# Edits to a minibinder against flavodoxin

The target is flavodoxin: MKAIVVYYSFEGNTKLIAQTISNTIDADIEELKPKKEIESKGFMKYLWGGSQVMMKKSPELFPLNKNAEDYDIIFIGTPIWAWTYAPPIRTFLENSNISNKKIALFSCHEGQNGKTFSHFKDKLKNNIFLGEIDFFAPLKSNKEISVTQAKDWAKEMLTKAK

The starting binder is: QHMSRAEAEKLIRLARRLARLAKRRGRAKGASRPAGFGPTETADSVLRRFERAIRRYARGEISERTLKAELFHFLRYMVELQDA

Here is the predicted structure of the unmutated complex.
């Protein structure tokens, strides 16, 4: 049973969790890298991030090294922007033909998860959803706790996939 | 920490575009007024409140923390209206 972690990370929170999952279960890992990132300085980043979600932007990504369709279990991780998944995830989902796979979802936020997981399920409905988990600001708040939770959750998802 | 007048105007133009988009999408879905907002709050009044906050911040009259709270109020309204 082959597993991959596909994620987008803006400030490193989602990257920490994705790397933890990959290392824990020996899964492959793929970072989604948009060719043009939003402005990260000052207040502008908050409105620009929210605007990209509201406008339903699908930013162009650098080429992926792995094809998620080759895996049996796909972990998908995202920061929460405007109460849903970030625009690079939208591009990934639109460019992928993921069906009849086992899916596990994770998110990072500084507030609330919103409708993120329901939006994933709407886009990936011909799949088996193993579970979902959200993390509050793992780099700033509770890094050791978040890492432990990610390890335990990843093992749980692998067990459920069998 | 201030933004320039030009930056403030750019943000206001973007906020106006987002409000128009949310109103258009909300009308297409027959959306109700977003929950958790006052009965007199409309897309236009919420937009004007955010515009005022941007201008006050650019003039140094409010903190970045306050402007961030105003942004989340604006975005919550518009996202809920759009997706209702």
């Amino acid at each position: 049973m082959k597993a991959i972690v596909v994620y987008y990370s803006f400030e490193g929170n989602t990257k920490l969790i994705a790397q933890t999952i990959s290392n824990t279960i020996d899964a492959d890992i793929e970072e989604l890298k948009p060719k043009k990132e939003i402005e990260s300085k000052g207040f502008m980043k908050y409105l620009w991030g929210g605007s990209q979600v509201m406008m339903k932007k699908s930013p162009e990504l650098f080429p992926l090294n792995k094809n998620a369709e080759d895996y049996d279990i796909i972990f998908i991780g995202t920061p929460i922007w405007a109460w849903t998944y970030a625009p690079p995830i939208r591009t990934f989902l639109e460019n992928s033909n993921i069906s009849n796979k086992k899916i596990a979802l994770f998110s990072c936020h500084e507030g609330q998860n919103g409708k993120t997981f329901s939006h994933f399920k709407d886009k990936l409905k011909n799949n088996i959803f193993l579970g979902e988990i959200d993390f509050f600001a793992p780099l700033k708040s509770n890094k050791e706790i978040s890492v432990t939770q990610a390890k335990d959750w990843a093992k749980e998802m692998l067990t459920k996939a069998k | 920490q201030h933004m320039s007048r030009a930056e403030a105007e750019k943000l206001i133009r973007l906020a106006r575009r987002l409000a128009r988009l949310a109103k258009r999408r909300g009308r297409a879905k027959g959306a109700s007024r977003p929950a958790g907002f006052g009965p007199t709050e409309t897309a236009d009044s919420v937009l004007r409140r955010f515009e005022r906050a941007i201008r006050r911040y650019a003039r140094g009259e409010i903190s970045e923390r306050t402007l961030k709270a105003e942004l989340f109020h604006f975005l919550r309204y518009m996202v809920e209206l759009q997706d209702a």

All structures and binding effects described here are computed predictions, not measurements.

## Variant 1

On the matter of L to M at binder position 75, predicted binding is essentially unaffected. In helix 3, L75 rests against target W83. The longer, flexible methionine also reaches target G50 and M54, to no evident benefit. The starting design remains the template.

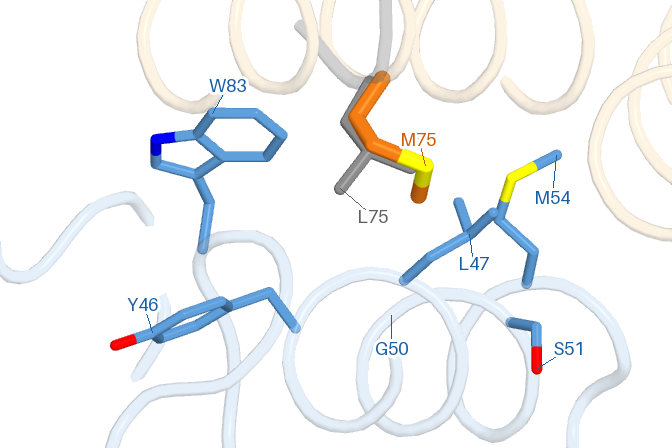
L to M at position 75 near target G50, M54 and W83, with the old side chain gray, the new one orange and target residues blue. In every panel, a dashed line is a polar contact in that particular model; the description keeps to bonds found in a majority of the models.

## Variant 2

Introduced into helix 3, L to M at position 71 is a predicted improvement for binding. Both side chains meet target F43, Y46 and L47, but unbranched methionine may fit this hydrophobic patch more closely. Binder E64 gains contact with target F43 and binder L75 with target L47, while binder M3 leaves target F43. This variant becomes the template.

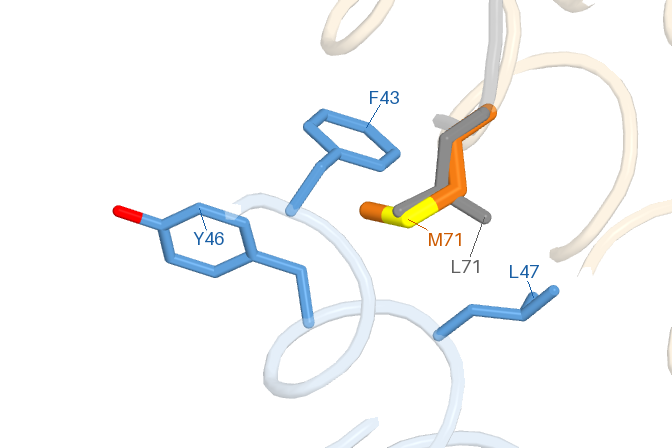
L to M at position 71, beside target F43, Y46 and L47.

## Variant 3

Judged against the template, R to L at position 17 with L to W at position 67 confers no appreciable change in modelled binding. Position 17, in helix 1, gives up target M55. In helix 3, W67 still touches target F43 and adds a hydrogen bond to its backbone. Binder M3 and Y57 gain that ring as E64, K68 and M71 lose it, and binder E7 forms a salt bridge with target K41. Gains and losses may cancel, and the template stays.

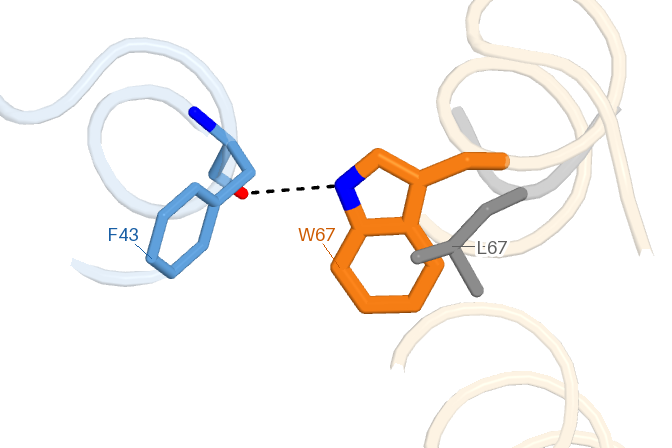
L to W at position 67, beside target F43.

## Variant 4

In the prediction, R to A at position 13 with L to V at position 67 appears to boost binding. Position 13, in helix 1, has no lasting target contact either way. V67 keeps leucine's contact with target F43, binder M3 and Y57 join it, and binder E64 hydrogen-bonds to the F43 backbone. The smaller valine may let its neighbours settle around the ring, although alanine's preference for helices could also contribute. Both edits enter the template.

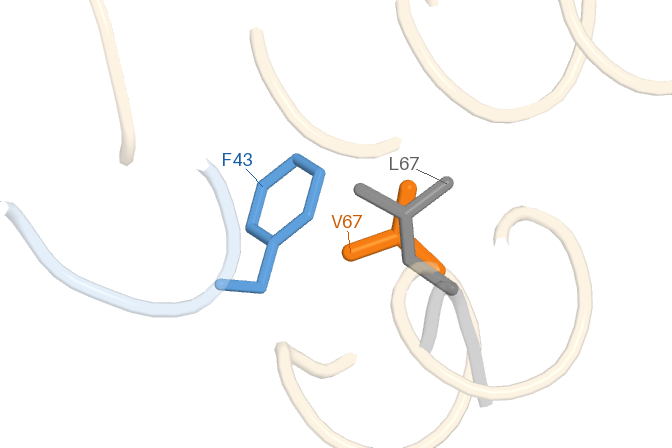
L to V at position 67, beside target F43.

## Variant 5

With K to R at position 10 and T to S at position 40, computed binding is about the same. In helix 1, R10 only grazes target E39 and W48, where lysine had no stable contact. Loop position 40 stays clear of the target. These conservative edits add little, and neither is kept.

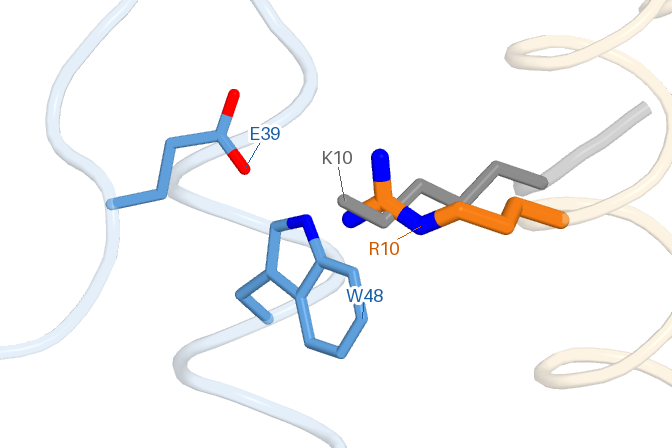
K to R at position 10, near target E39 and W48.

## Variant 6

Introduced together, F to A at position 74 and M to V at position 78 are a major setback for predicted binding. Both lie in helix 3. A74 loses phenylalanine's faint contact with target L47, and binder L75 loses that residue too, while V78 still meets target M54. Shrinking both side chains may loosen the packing that supports the binding face, but their separate effects are unknown. The template stands.

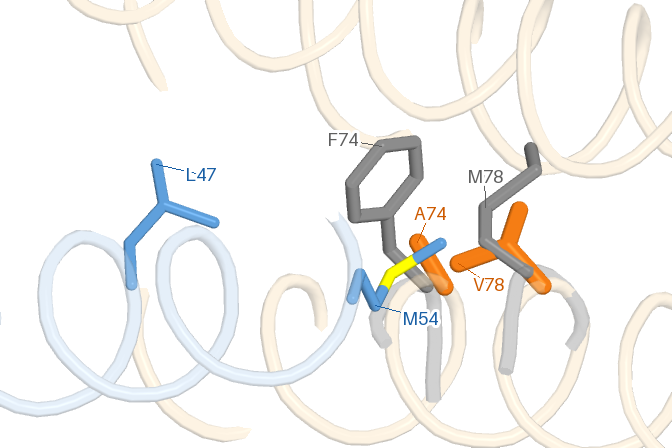
M to V at position 78 and F to A at position 74, with target L47 and M54.

## Variant 7

Judged against the template, L to A at position 21 with E to K at position 64 confers greatly diminished binding in the model. In helix 1, A21 no longer reaches target M55. Binder R17 also leaves that residue, and binder R25 loses its hydrogen bond to the target M54 backbone. In helix 3, K64 lacks glutamate's bond to the target F43 backbone. Both ends of the site appear loosened, and the pair is discarded.

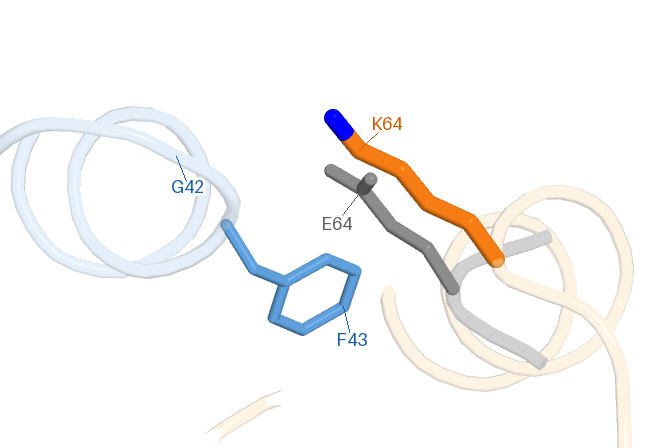
E to K at position 64, near target G42 and F43.

## Variant 8

F to Y at position 72 with V to I at position 79 appears neutral for predicted binding. In helix 3, Y72 retains target W83 but loses Y46, while I79 meets target M54 and W83 just as valine does. Binder F50 gains target F43, and binder M3, R17 and L75 shed contacts. The slightly larger side chains seem tolerated, but the template is unchanged.

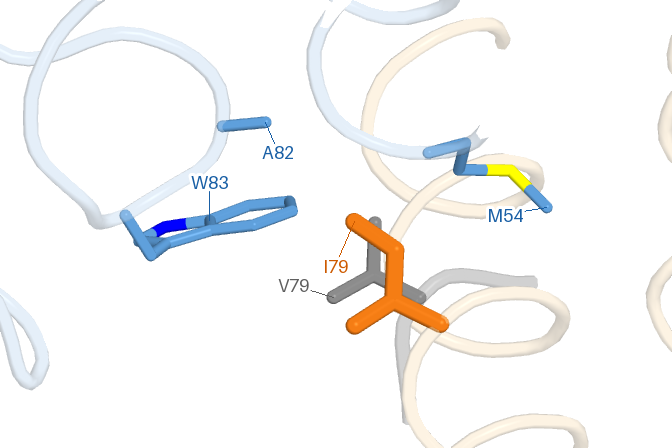
V to I at position 79, near target M54, A82 and W83.

## Variant 9

As for L to N at position 14 with F to G at position 50, predicted binding suffers severely. In helix 1, L14 lies against target L47, W48 and S51. Asparagine keeps W48 and hydrogen-bonds to S51 but loses L47. G50, in helix 2, also loses target L47, and binder M71 slips off target Y46. A hydrogen bond probably cannot replace so much hydrophobic packing, and glycine may also destabilize its helix. Neither edit is kept.

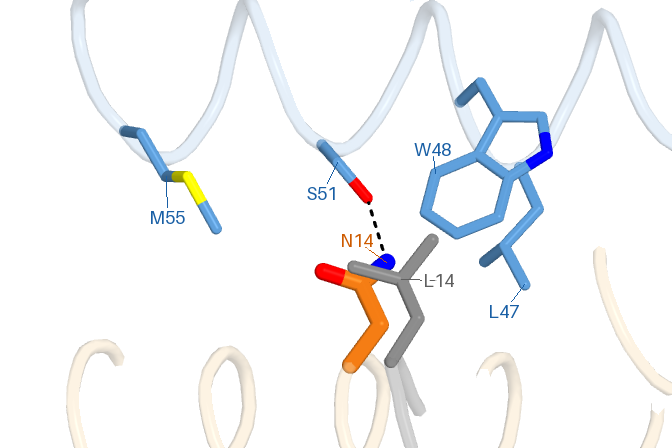
L to N at position 14, near target L47, W48, S51 and M55.

## Variant 10

Introduced into a binder loop, P to E at position 39 is a neutral change for modelled binding. Neither residue engages the target, so the added charge has no partner there. The template stays.

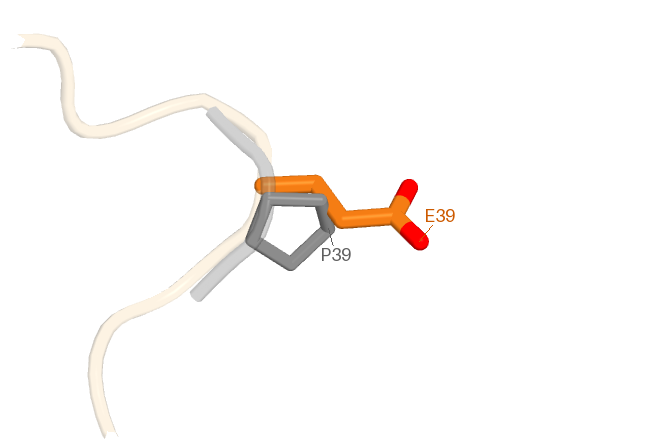
P to E at position 39, with no target residue close enough to draw.

## Variant 11

Compared with the template, G to S at position 36 confers no real change in expected binding. This loop position is also off the interface before and after, which probably explains its tolerance. The edit is not carried forward.

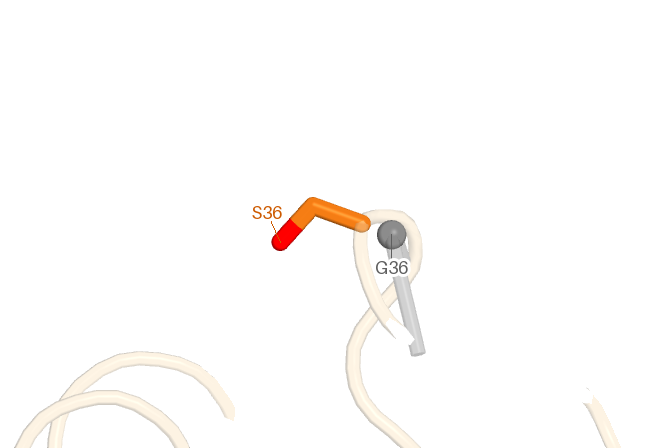
G to S at position 36, with no target residue close enough to draw.

## Variant 12

In the model, E to D at position 7 with L to R at position 14 appears to compromise binding. Both are in helix 1. The shorter aspartate reduces a salt bridge with target K41 to a glancing contact. R14 retains target L47, W48 and S51 and adds a hydrogen bond to S51, but brings charge into a largely hydrophobic patch. Either edit could be responsible, and both are dropped.

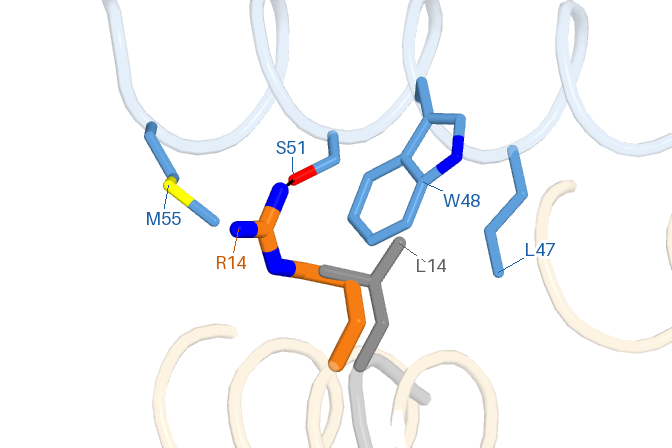
L to R at position 14, near target L47, W48, S51 and M55.

## Variant 13

On the matter of F to Y at position 72 alone, predicted binding is largely unaffected. As in variant 8, tyrosine keeps target W83 and loses Y46, suggesting that this contact with Y46 is dispensable. The template retains F72.

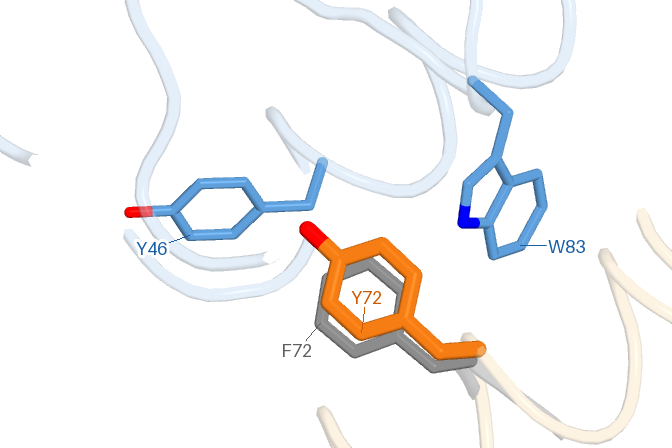
F to Y at position 72, near target Y46 and W83.

## Variant 14

Introduced together, L to N at position 18 and K to F at position 68 are a large setback for predicted binding. In the template, L18 of helix 1 touches target S51 and M54, and K68 of helix 3 lies along target F43 and Y46. The variant cannot be placed reliably on the target, so its contacts are unknown. Lost hydrophobic packing at 18 or crowding at 68 is plausible. The template stands.

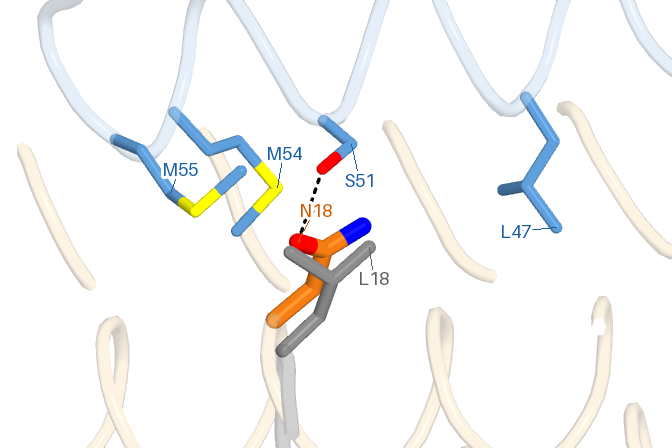
L to N at position 18, near target L47, S51, M54 and M55.

## Variant 15

Judged against the template, L to N at position 21 confers diminished binding in the prediction. Like alanine in variant 7, asparagine loses target M55, and binder R17 loses it as well. Binder R17 and R25 move away from the like charges of target K57 and K56, but any relief is insufficient. This single edit suggests that the position needs a sizeable hydrophobic side chain, and L21 stays.

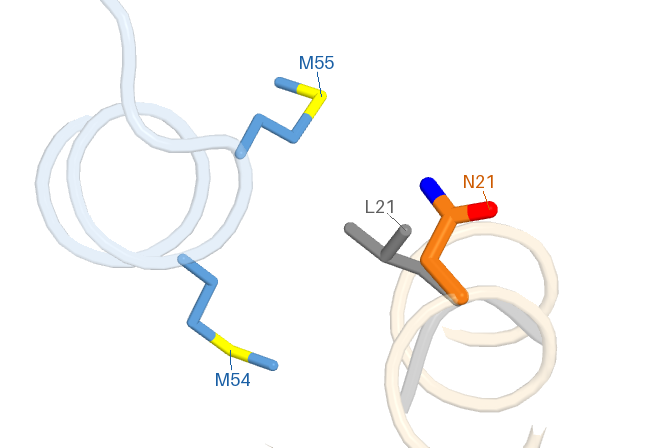
L to N at position 21, near target M54 and M55.

## Variant 16

L to D at position 11 with E to Q at position 64 appears neutral for computed binding. In helix 1, D11 keeps target M44, loses L47 and hydrogen-bonds to W48. Q64 touches target F43 without glutamate's backbone bond. Binder I54 and M71 gain target M44 and binder F74 gains target L47, perhaps compensating, while binder M3 leaves target F43. Neither edit is kept.

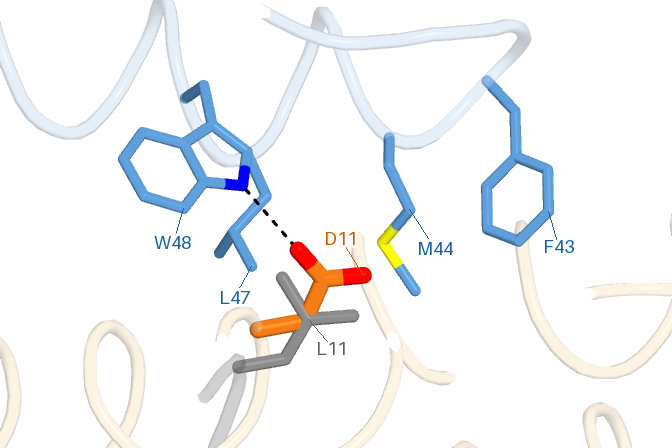
L to D at position 11, near target F43, M44, L47 and W48.

## What the target favors

The best design is variant 4, predicted to bind far better than the start. It carries R to A at position 13, L to V at position 67 and L to M at position 71.

Its sequence is: QHMSRAEAEKLIALARRLARLAKRRGRAKGASRPAGFGPTETADSVLRRFERAIRRYARGEISERTVKAEMFHFLRYMVELQDA

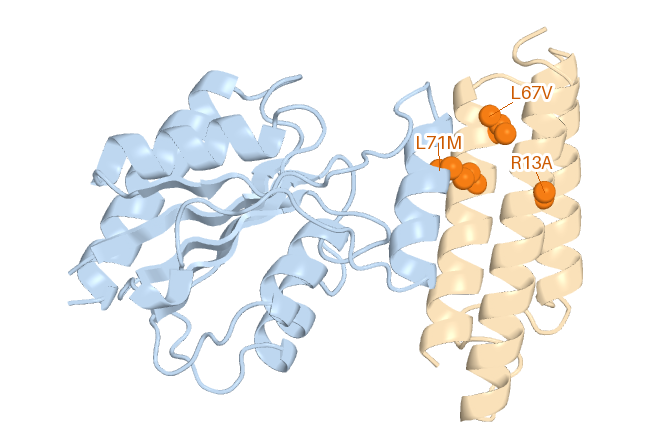
The final complex, with the target pale blue, the binder pale orange and side chains that differ from the start as orange spheres.

The predictions favor hydrophobic coverage of the target helix surface running from F43 to M55, along with nearby W83. Around target F43, Y46 and L47, they favor flexible methionine at binder position 71 and, in combination with A13, compact valine at 67. Target M55 calls for a hydrophobic partner such as binder L21. Binder L14, L18, F50, F74 and M78 also seem worth preserving, although that evidence comes only from paired edits. Near target W83, the binder tolerates leucine or methionine at 75, phenylalanine or tyrosine at 72, and valine or isoleucine at 79.

Polar contacts complete the modelled interface: binder E7 pairs with target K41, binder E64 bonds to the target F43 backbone, and binder R25 and Q82 bond to the target M54 backbone. Glutamine at 64 and aspartate at 11 are tolerated together, and the loop edits at 36, 39 and 40 offer no evident gain. The predictions argue against shrinking the large hydrophobic side chains at 21, 50, 74 and 78, or making 14, 18 and 21 polar, even when a new hydrogen bond forms.